# Reshaping a Nanobody's Loops Against a Bacterial Nucleotidyltransferase

The target is a nucleotidyltransferase family protein from an Elusimicrobiota bacterium; the sequence may be one domain of it.

Target sequence, numbered from its first residue: MSVIILAGGNAECMRLGEDYVPKLMIPIGGKPLLEHHIEWLKAAGQDSIRLCLGVNADAVRSHFSDGSAWGVRLQYLVYQNRIGNAGMVKSLGAASLPDDTLVLLGDVWARFDLAKMFEFHRSHAGLATLALRKPVKDDGAQTVVMGPSRRVVSFPDYPSDDPEAMAAVPVWIIRRALLHHVPDEGPCSFLKDVFPAAVRAGHELYGFPVAGEALDIGTPERLDQLSRRYAKSLAA

Starting nanobody, 116 residues, also numbered straight along the chain: QVQLVESGGGLVQPRGSLRLSCAASGFTLSIISMSWYRQAPGKEREMVSTIFMGYPKINYSDSVKGRFTISRDNAKNTVYLHMNSLKPEDTAVYYCNARLLLSSPWGQGTQVTVSS

This is the structural model for those sequences.
């Protein structure tokens, strides 16, 4: 399985005073956020990672190099913001991708059992497996409704009272065939465009409810809370 | 809670050298960057140099490039400012500042005086 981390785009930096700091390089317990992602992926047997980066590529490359010091192989790719995350993955070319690809958005904190997610993905022939969590009040995440046998049914635009409604975690496994549903032109998002269109076309997508951590770390407050919690766990 | 203590200031002749130290204590693993600022009498506090703790990036103001070098010793949680080719215009109180996600604590400052 190949791994793609999508860490470009307009929100890839955090403004702190006069500085624009790459989110991937913000320390959590003394280690950059990206190092935590690498460790999590490596623990799940993934040691070959493609990084799609925007303006922060030099900062990331200057620290991580080819990834060998962390026991992984890093390939650096330029993130094409104007075509969206699905357009970015398709632009790599279907021939450069294996049958299954793990896609991770780089500013999420996720520490659930990837090996179980891989096993579930292999148990079905659907075009993707989407990591899902229970929604929280005032959730900013995309709502995803599962039906029987974890089949994804719909992607409502509003929060839903449906007891089967879940919140998307931007971690998913895609089959190469899904890329046929990505248009060649214009901006295209997996969660907003590709996955809904595939379901409307009658294709199977499946949800994987996560049992571990899946946190939105899009604000300094949430990152600081995570950093303090992680530091306490190291001291225990 | 991060605390910063500067040291190494003093009186120095023109074209002389001086090394400032800033020792950090407390929740130091959360520090994103460390900076030196200076404030001359009657002037605004200005950035001198910044070093990032998570990756190898260093910034210098134009007025000190080629003369000052910032460095760090992670084992001691200490950042240094090596000042060479000092000029009377470098006379100021030098302050250490740390960048955290939700705060930006300052040290008490250390006086550098270059005789004219």
């Amino acid at each position: 399985m190949s791994v793609i981390i999508l860490a470009g785009g307009n929100a890839e930096c955090m403004r702190l005073g006069e500085d624009y700091v790459p989110k991937l390089m913000i320390p959590i317990g003394g280690k950059p956020l990206l190092e935590h992602h690498i460790e999590w992926l490596k623990a799940a047997g993934q040691d070959s990672i493609r990084l799609c980066l925007g303006v922060n590529a030099d900062a990331v490359r200057s620290h991580f190099s080819d990834g060998s010091a962390w026991g992984v192989r890093l390939q650096y790719l330029v993130y094409q913001n104007r075509i969206g995350n699905a357009g970015m993955v398709k632009s790599l070319g279907a021939a450069s991708l294996p049958d299954d690809t793990l896609v991770l958005l780089g500013d999420v904190w996720a520490r659930f059992d990837l090996a179980k997610m891989f096993e579930f993905h292999r148990s079905h022939a659907g075009l993707a497996t989407l990591a899902l969590r229970k929604p929280v009040k005032d959730d900013g995440a995309q709502t995803v409704v599962m039906g029987p046998s974890r089949r994804v049914v719909s992607f409502p635009d509003y929060p839903s009272d449906d007891p089967e409604a879940m919140a998307a975690v931007p971690v998913w496994i895609i089959r190469r065939a899904l890329l046929h549903h990505v248009p060649d032109e214009g901006p295209c998002s997996f969660l907003k465009d590709v996955f809904p269109a595939a379901v409307r076309a009658g294709h199977e997508l499946y949800g994987f409810p996560v049992a571990g951590e899946a946190l939105d770390i899009g604000t300094p407050e949430r990152l600081d809370q995570l950093s303090r919690r992680y530091a306490k766990s190291l001291a225990a | 809670q991060v605390q910063l203590v500067e040291s190494g200031g003093g009186l120095v002749q023109p074209r002389g050298s001086l090394r400032l130290s800033c020792a950090a204590s407390g929740f130091t693993l959360s520090i994103i960057s460390m900076s030196w600022y200076r404030q001359a009498p009657g002037k605004e506090r200005e950035m001198v140099s910044t070093i990032f703790m998570g990756y190898p990036k260093i910034n210098y103001s134009d007025s000190v490039k080629g003369r000052f070098t910032i460095s760090r010793d992670n084992a001691k949680n200490t950042v240094y400012l090596h000042m060479n080719s000092l000029k009377p215009e470098d006379t100021a109180v030098y302050y250490c500042n740390a960048r955290l996600l939700l705060s930006s604590p300052w040290g008490q400052g250390t006086q550098v005086t270059v005789s004219s």

Every structure and every outcome below is computed, not measured.

## Leu29Met + Ile32Met

What happens when two greasy residues in the binder's first loop (CDR1), Leu29 and Ile32, both become methionine in the starting nanobody, our first working design?

Computed binding goes down by a wide margin, and the working design stays as it is. Before the change, Leu29 rests on the target's Gly29 and Gly30, while Ile32 sits against the target's Val21 and Pro27. With both methionines in place, the prediction no longer settles on a trustworthy placement of the binder, so there are no new contacts to compare. Methionine is also nonpolar, but longer and more flexible, and that altered shape may suit these spots poorly. The two changes come together, so neither can be blamed alone.

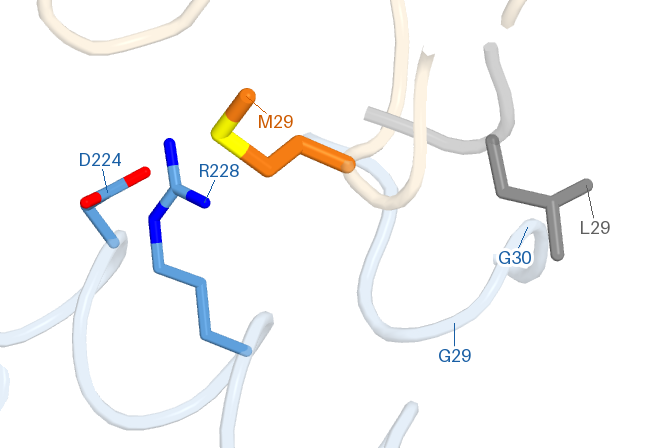
Close-up of Leu29Met laid onto the earlier design's pose, with the old side chain in gray, the new one in orange and the target's Gly29, Gly30, Asp224 and Arg228 in blue. The close-ups each come from a single predicted structure, whose polar contacts are dashed; the text follows the consensus of the predictions, so the two can differ.

## Ser33Arg

Can a long, positively charged side chain do more than a small serine at position 33, also in CDR1?

Yes: computed binding goes up, and the arginine is carried forward. Ser33 makes only slight contact with the target's Asp19. Arg33 lies against that same aspartate and forms a salt bridge with it. Elsewhere, the side chain of the binder's Arg99, in the third loop (CDR3), gains a hydrogen bond to the backbone of the target's Leu16. The likely reason for the gain is charge: a positive side chain now meets a negative one. As the only change in this candidate, Ser33Arg accounts for the whole shift.

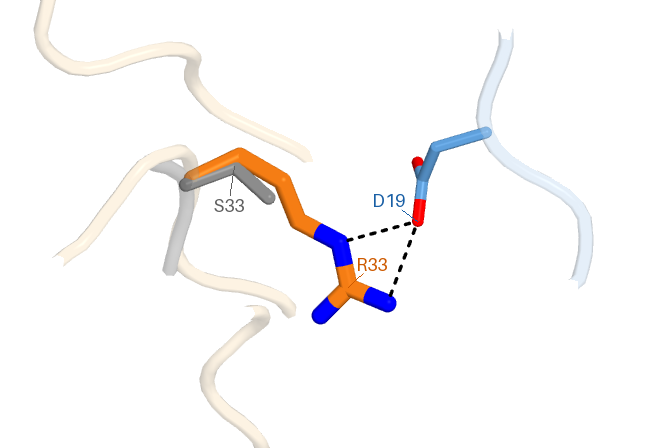
Close-up of Ser33Arg beside the target's Asp19.

## Gly54Tyr + Pro56Asn

In the second loop (CDR2), what if Gly54 becomes tyrosine while Pro56 becomes asparagine?

Computed binding goes up again, and both changes join the working design. Gly54 only grazes the target's Met25, Pro32 and His63. Tyr54 settles against the target's Pro27 and Gly30, and its backbone hydrogen-bonds to His63. Position 56 moves the other way: Pro56 rests on the target's Ser62, whereas Asn56 has only a light touch there. Between them, the binder's Tyr55 picks up contact with His63. A large aromatic side chain offers surface that glycine lacks, which probably helps, but the pair is tested together and the credit stays shared.

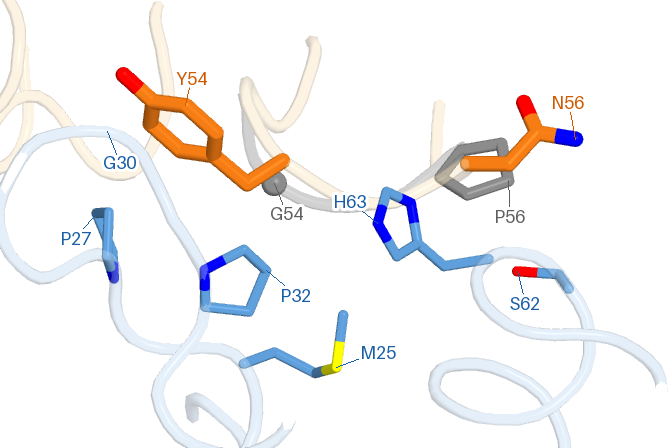
Close-up of Gly54Tyr and Pro56Asn with the target's Met25, Pro27, Gly30, Pro32, Ser62 and His63.

## Phe27Leu + Leu29Asp

Back in CDR1, what follows if Phe27 shrinks to leucine and Leu29 turns into a negatively charged aspartate?

Computed binding goes up, so the working design takes on both changes. The direct contacts hardly predict this. Phe27 touches the target's Arg228 and Ala231, and Leu27 has no lasting contact at all. Leu29 rests on the target's Gly29 and Gly30; Asp29 keeps only Gly30. The gains lie in CDR2, where Asn56 now sits against the target's Ser62 and hydrogen-bonds to it through its backbone, although Tyr55 gives up His63. The contacts don't show why swapping these two residues should help, nor which of them matters more.

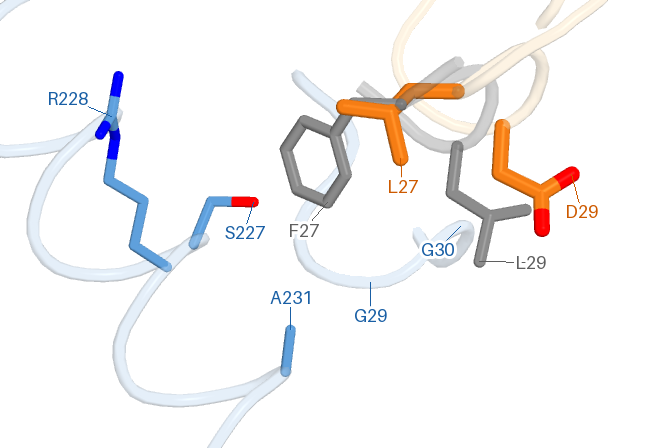
Close-up of Phe27Leu and Leu29Asp with the target's Gly29, Gly30, Ser227, Arg228 and Ala231.

## Ile32His + Tyr55Thr

Could Ile32 in CDR1 give way to histidine while Tyr55 in CDR2 gives way to threonine?

Computed binding falls steeply, and the candidate is set aside. In the working design, Ile32 lies against the target's Val21 and Pro27, and Tyr55 covers Pro22, Met25 and Ala59. The prediction for the candidate finds no dependable placement, so what the new residues touch is unknown. Both changes put a more polar side chain where a largely nonpolar surface waits, a plausible reason for the loss. How much each one contributes can't be told from this pair.

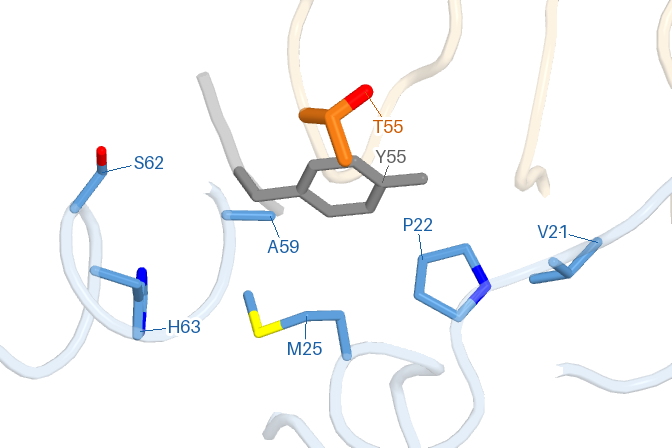
Close-up of Tyr55Thr with the target's Val21, Pro22, Met25, Ala59, Ser62 and His63.

## Arg99Ala

How much does the side chain of Arg99, in CDR3, really do?

Enough that trimming it to alanine sends computed binding down, and the working design keeps its arginine. Arg99 does three things at once: it rests on the target's Leu16, its side chain hydrogen-bonds to that residue's backbone, and it forms a salt bridge with the target's Asp19. Ala99 retains no more than a faint touch on Asp19. Losing both the charge and the reach of arginine is the probable cause. Arg33 still pairs with Asp19 in the working design, yet it doesn't appear to make Arg99 dispensable.

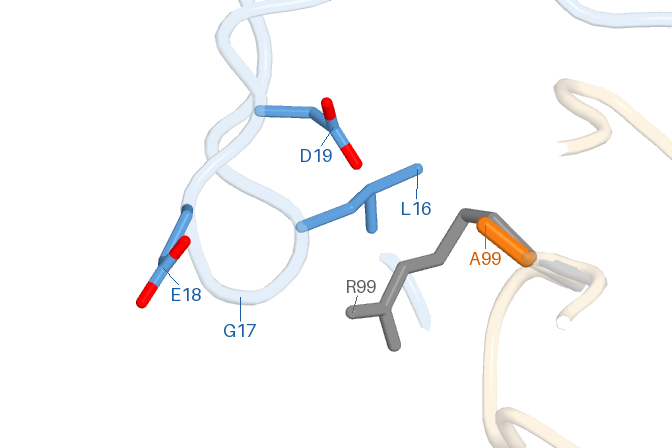
Close-up of Arg99Ala with the target's Leu16, Gly17, Glu18 and Asp19.

## Phe52Tyr

Does it matter if Phe52, in CDR2, gains a hydroxyl group and becomes tyrosine?

Hardly: computed binding holds level, and the working design is left alone. Phe52 sits at the margin of the interface, with slight contact to the target's Asp19 and Val21. Tyr52 keeps the slight contact with Asp19 and loses the one with Val21. Tyrosine preserves the aromatic ring and nearly the same size, which may be why so little changes. The added hydroxyl finds no partner on the target.

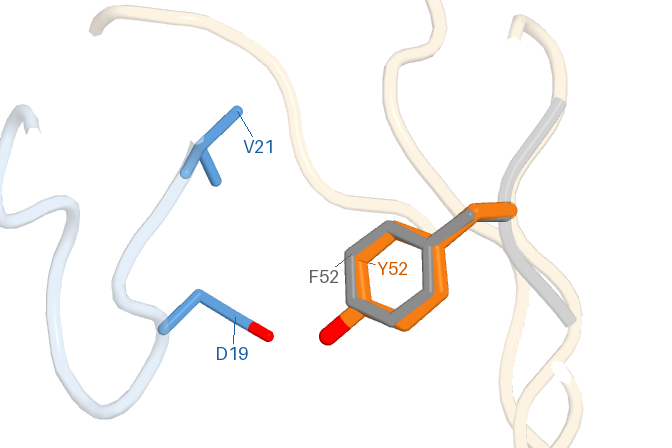
Close-up of Phe52Tyr beside the target's Asp19 and Val21.

## Arg33Ile + Tyr54Gln

What if Arg33 in CDR1 becomes isoleucine, and Tyr54 in CDR2 becomes glutamine?

Computed binding goes down, and neither change is kept. Ile33 still leans on the target's Asp19, but the salt bridge is gone. Gln54 holds on to Pro27 and Pro32 and keeps its backbone hydrogen bond to His63, while contact with Gly30 disappears. Nearby, Asn56 no longer rests on the target's Ser62. The missing charge pair is a reasonable suspect, since isoleucine can't replace arginine's positive charge beside an aspartate. The loss of tyrosine's ring may add to it, and the pairing leaves that open.

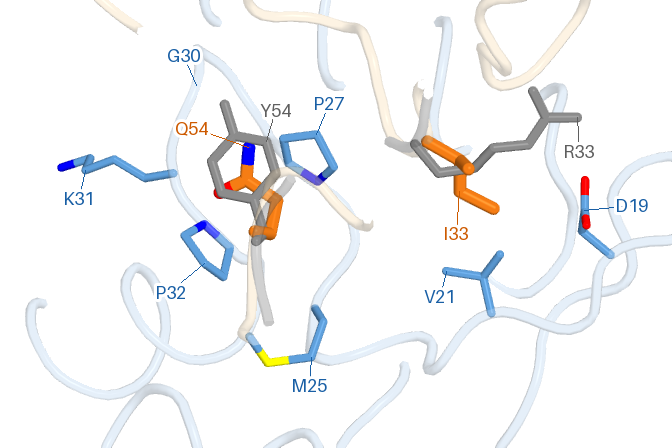
Close-up of Arg33Ile and Tyr54Gln with the target's Asp19, Val21, Met25, Pro27, Gly30, Lys31 and Pro32.

## Tyr54Gly + Asn56Pro

Suppose CDR2 returns to the residues it began with, glycine at 54 and proline at 56: does the rest of the working design make up for it?

It doesn't. Computed binding drops sharply, and tyrosine and asparagine stay. Gly54 keeps the backbone hydrogen bond to the target's His63 but loses every side-chain contact that Tyr54 makes with Pro27, Gly30 and Pro32. Pro56 still rests on Ser62, without the backbone hydrogen bond that Asn56 has there. The lost aromatic surface at 54 is a likely contributor. The result agrees with the earlier gain from the opposite swap, though once more the two positions move together.

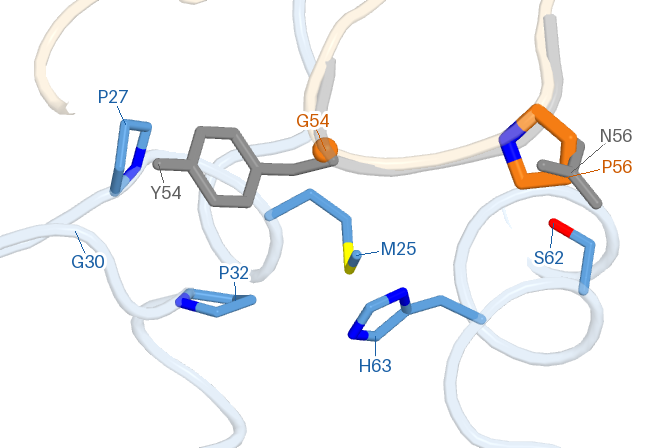
Close-up of Tyr54Gly and Asn56Pro with the target's Met25, Pro27, Gly30, Pro32, Ser62 and His63.

## Tyr55Phe

Is the hydroxyl of Tyr55, in CDR2, needed, or would a plain phenylalanine ring serve?

The ring appears to serve: computed binding is about the same, and the working design keeps its tyrosine. Both Tyr55 and Phe55 lie across the target's Pro22, Met25 and Ala59, with no contact gained or lost. This patch is nonpolar, so an aromatic side chain probably suits it with or without the hydroxyl.

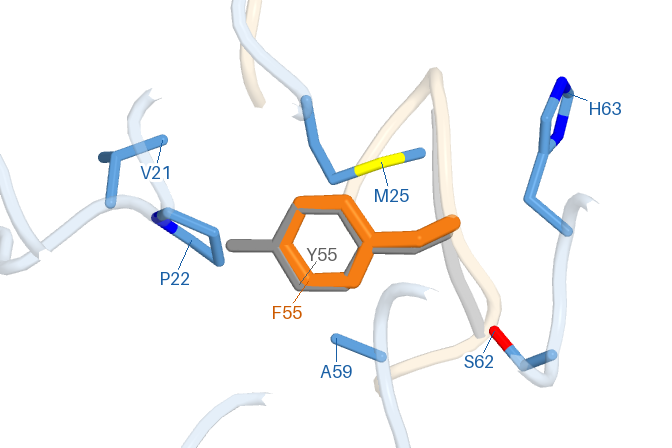
Close-up of Tyr55Phe with the target's Val21, Pro22, Met25, Ala59, Ser62 and His63.

## Tyr55Glu + Arg99Lys

What if Tyr55 in CDR2 becomes a negatively charged glutamate, while Arg99 in CDR3 becomes lysine, the other long positive residue?

Computed binding goes down heavily, and both changes are dropped. Glu55 is still modelled against Pro22, Met25 and Ala59, so the list of neighbors alone would not warn of trouble. Lys99 retains contact with the target's Leu16 and the salt bridge with Asp19, but loses the hydrogen bond to Leu16's backbone. Asn56 also loses its backbone hydrogen bond to Ser62. A charged group set on a nonpolar patch is a likely part of the cost; the share due to lysine remains unknown.

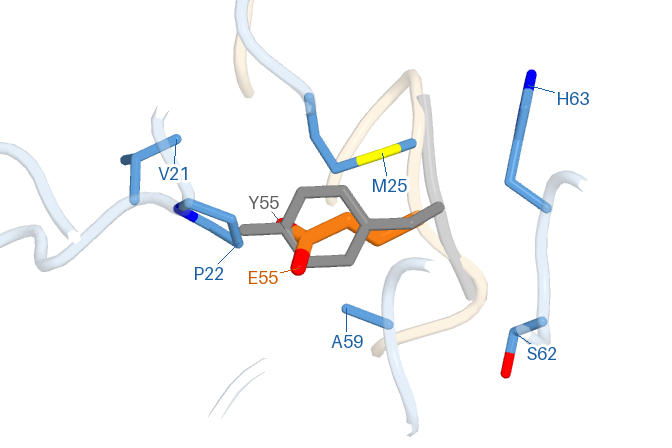
Close-up of Tyr55Glu with the target's Val21, Pro22, Met25, Ala59, Ser62 and His63.

## Arg33Trp + Leu101Ile

Might tryptophan at position 33 in CDR1, together with isoleucine at 101 in CDR3, make a better fit?

Computed binding goes far down, so the working design doesn't change. Trp33 touches the target's Asp19 and Val21 but can't form the salt bridge. Ile101 keeps Ile26, Leu223 and Asp224, trading Leu16 for Pro220. New hydrogen bonds from Asp29 to the backbone of the target's Lys232 and from Ser30 to Ser227 don't rescue the candidate. In CDR2, Tyr54 loses Pro32, Tyr55 exchanges Pro22 for His63, and Asn56 loses its backbone hydrogen bond to Ser62. The absent positive charge at 33 is one plausible cause, with the effect of Leu101Ile not separable.

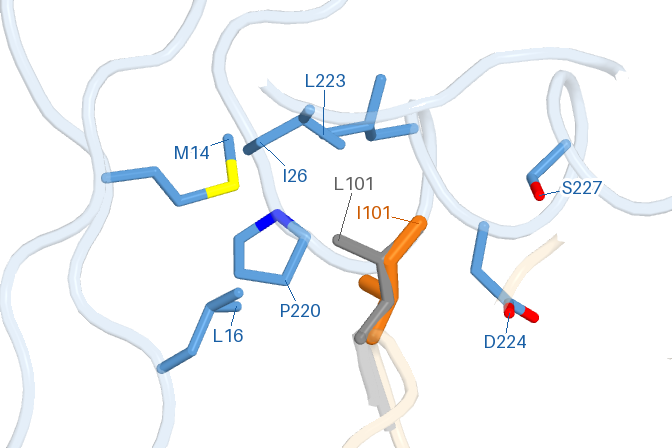
Close-up of Leu101Ile with the target's Met14, Leu16, Ile26, Pro220, Leu223, Asp224 and Ser227.

## Asp29Val + Arg99Val

Can valine stand in for both Asp29 in CDR1 and Arg99 in CDR3?

Computed binding says no, going down by a large step, and the candidate is not adopted. Val29 leaves the target's Gly30 for Ser227 and Arg228. Val99 still touches Leu16 but has neither the hydrogen bond to its backbone nor the salt bridge with Asp19. CDR1 gains some contacts: Thr28 hydrogen-bonds to Arg228, and Ser30 reaches Pro27 and the backbone of Gly30. Meanwhile Tyr54 loses Pro32, and Asn56 loses its hold on Ser62. Removing arginine's charge at 99 probably hurts, as it seems to with alanine, but Asp29Val may hurt too.

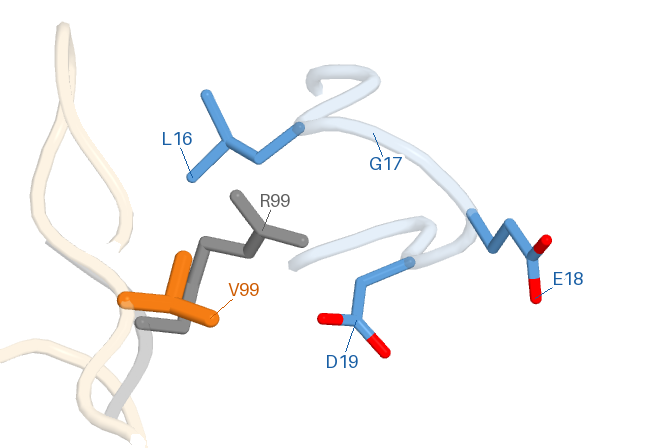
Close-up of Arg99Val with the target's Leu16, Gly17, Glu18 and Asp19.

## Asp29Gln + Tyr54Ile

What if Asp29 in CDR1 gives up its charge for glutamine, and Tyr54 in CDR2 gives up its ring for isoleucine?

Computed binding goes down, and the working design stands. Gln29 swaps contact with the target's Gly30 for a hydrogen bond to Asp224. Ile54 keeps Pro27, Pro32 and the backbone hydrogen bond to His63, losing only Gly30. Ser30 gains Pro27, but Asn56 loses both its contact with Ser62 and its backbone hydrogen bond there, and Leu101 lets go of Ile26. Isoleucine is smaller than tyrosine and has no aromatic ring, which may explain part of the loss; the new bond at 29 evidently doesn't offset it.

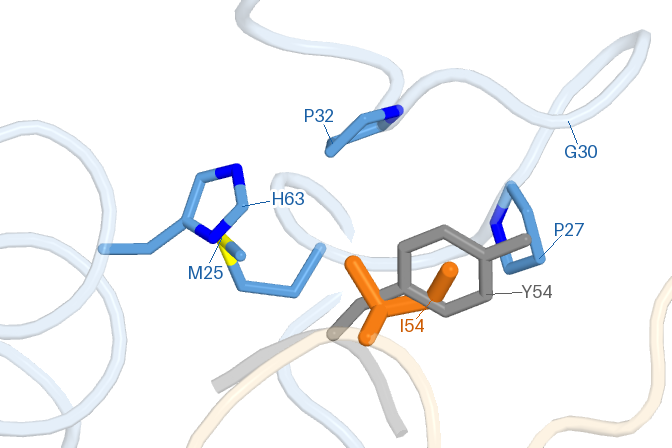
Close-up of Tyr54Ile with the target's Met25, Pro27, Gly30, Pro32 and His63.

## Phe52Leu

If Phe52 in CDR2 touches the target so lightly, can leucine replace it?

Computed binding goes down strongly, and phenylalanine remains. Leu52 has no lasting contact with the target, whereas Phe52 brushes Asp19 and Val21. That direct loss looks too small for the size of the drop. The larger difference is nearby, where Asn56 loses both its contact with Ser62 and its backbone hydrogen bond to it. Since tyrosine is tolerated here and leucine is not, an aromatic ring at 52 may help hold the loop in shape.

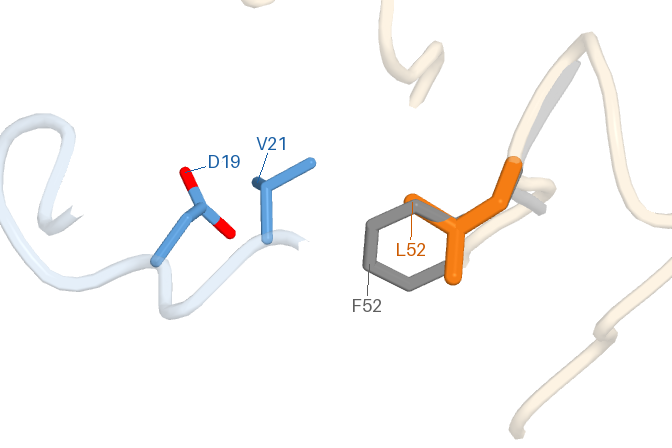
Close-up of Phe52Leu beside the target's Asp19 and Val21.

## The design that comes out ahead

The best design overall is the one carrying Phe27Leu + Leu29Asp + Ser33Arg + Gly54Tyr + Pro56Asn. Its computed binding is far above that of the starting nanobody, and its predicted interface is confident.

Final sequence: QVQLVESGGGLVQPRGSLRLSCAASGLTDSIIRMSWYRQAPGKEREMVSTIFMYYNKINYSDSVKGRFTISRDNAKNTVYLHMNSLKPEDTAVYYCNARLLLSSPWGQGTQVTVSS

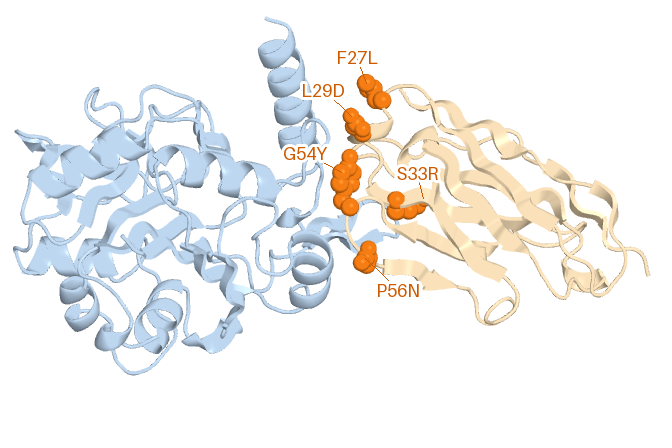
The whole final complex, with the target in pale blue, the binder in pale orange and the side chains that differ from the start as orange spheres.

## What this target wants from a binder

The predictions favor positive charge facing the target's Asp19. Arginine at 33 raises computed binding on its own, and cutting Arg99 to alanine lowers it on its own. Lysine at 99 keeps the salt bridge but is tried only beside a glutamate at 55, so its worth is unsettled.

In CDR2, position 55 wants an aromatic ring over Pro22, Met25 and Ala59; tyrosine and phenylalanine do equally well, while threonine and glutamate appear only in failing pairs. Tyrosine looks best at 54, against Pro27, Gly30 and Pro32, and asparagine at 56 accompanies it, though their shares are never separated. Position 52 should stay aromatic, despite its slight contact.

Elsewhere, caution is due. Ile32, against Val21 and Pro27, and Leu101, near Leu16, Ile26, Leu223 and Asp224, seem best left nonpolar and unchanged, but their replacements are tested only in pairs. Leu102, resting on Pro220, Glu221 and Asp224, is never varied. Leucine at 27 and aspartate at 29 arrive together with a gain that the contacts don't explain.

What to avoid, on this evidence, is losing the positive charge near Asp19, placing charge on the nonpolar patch under position 55, and judging a change by its own contacts alone.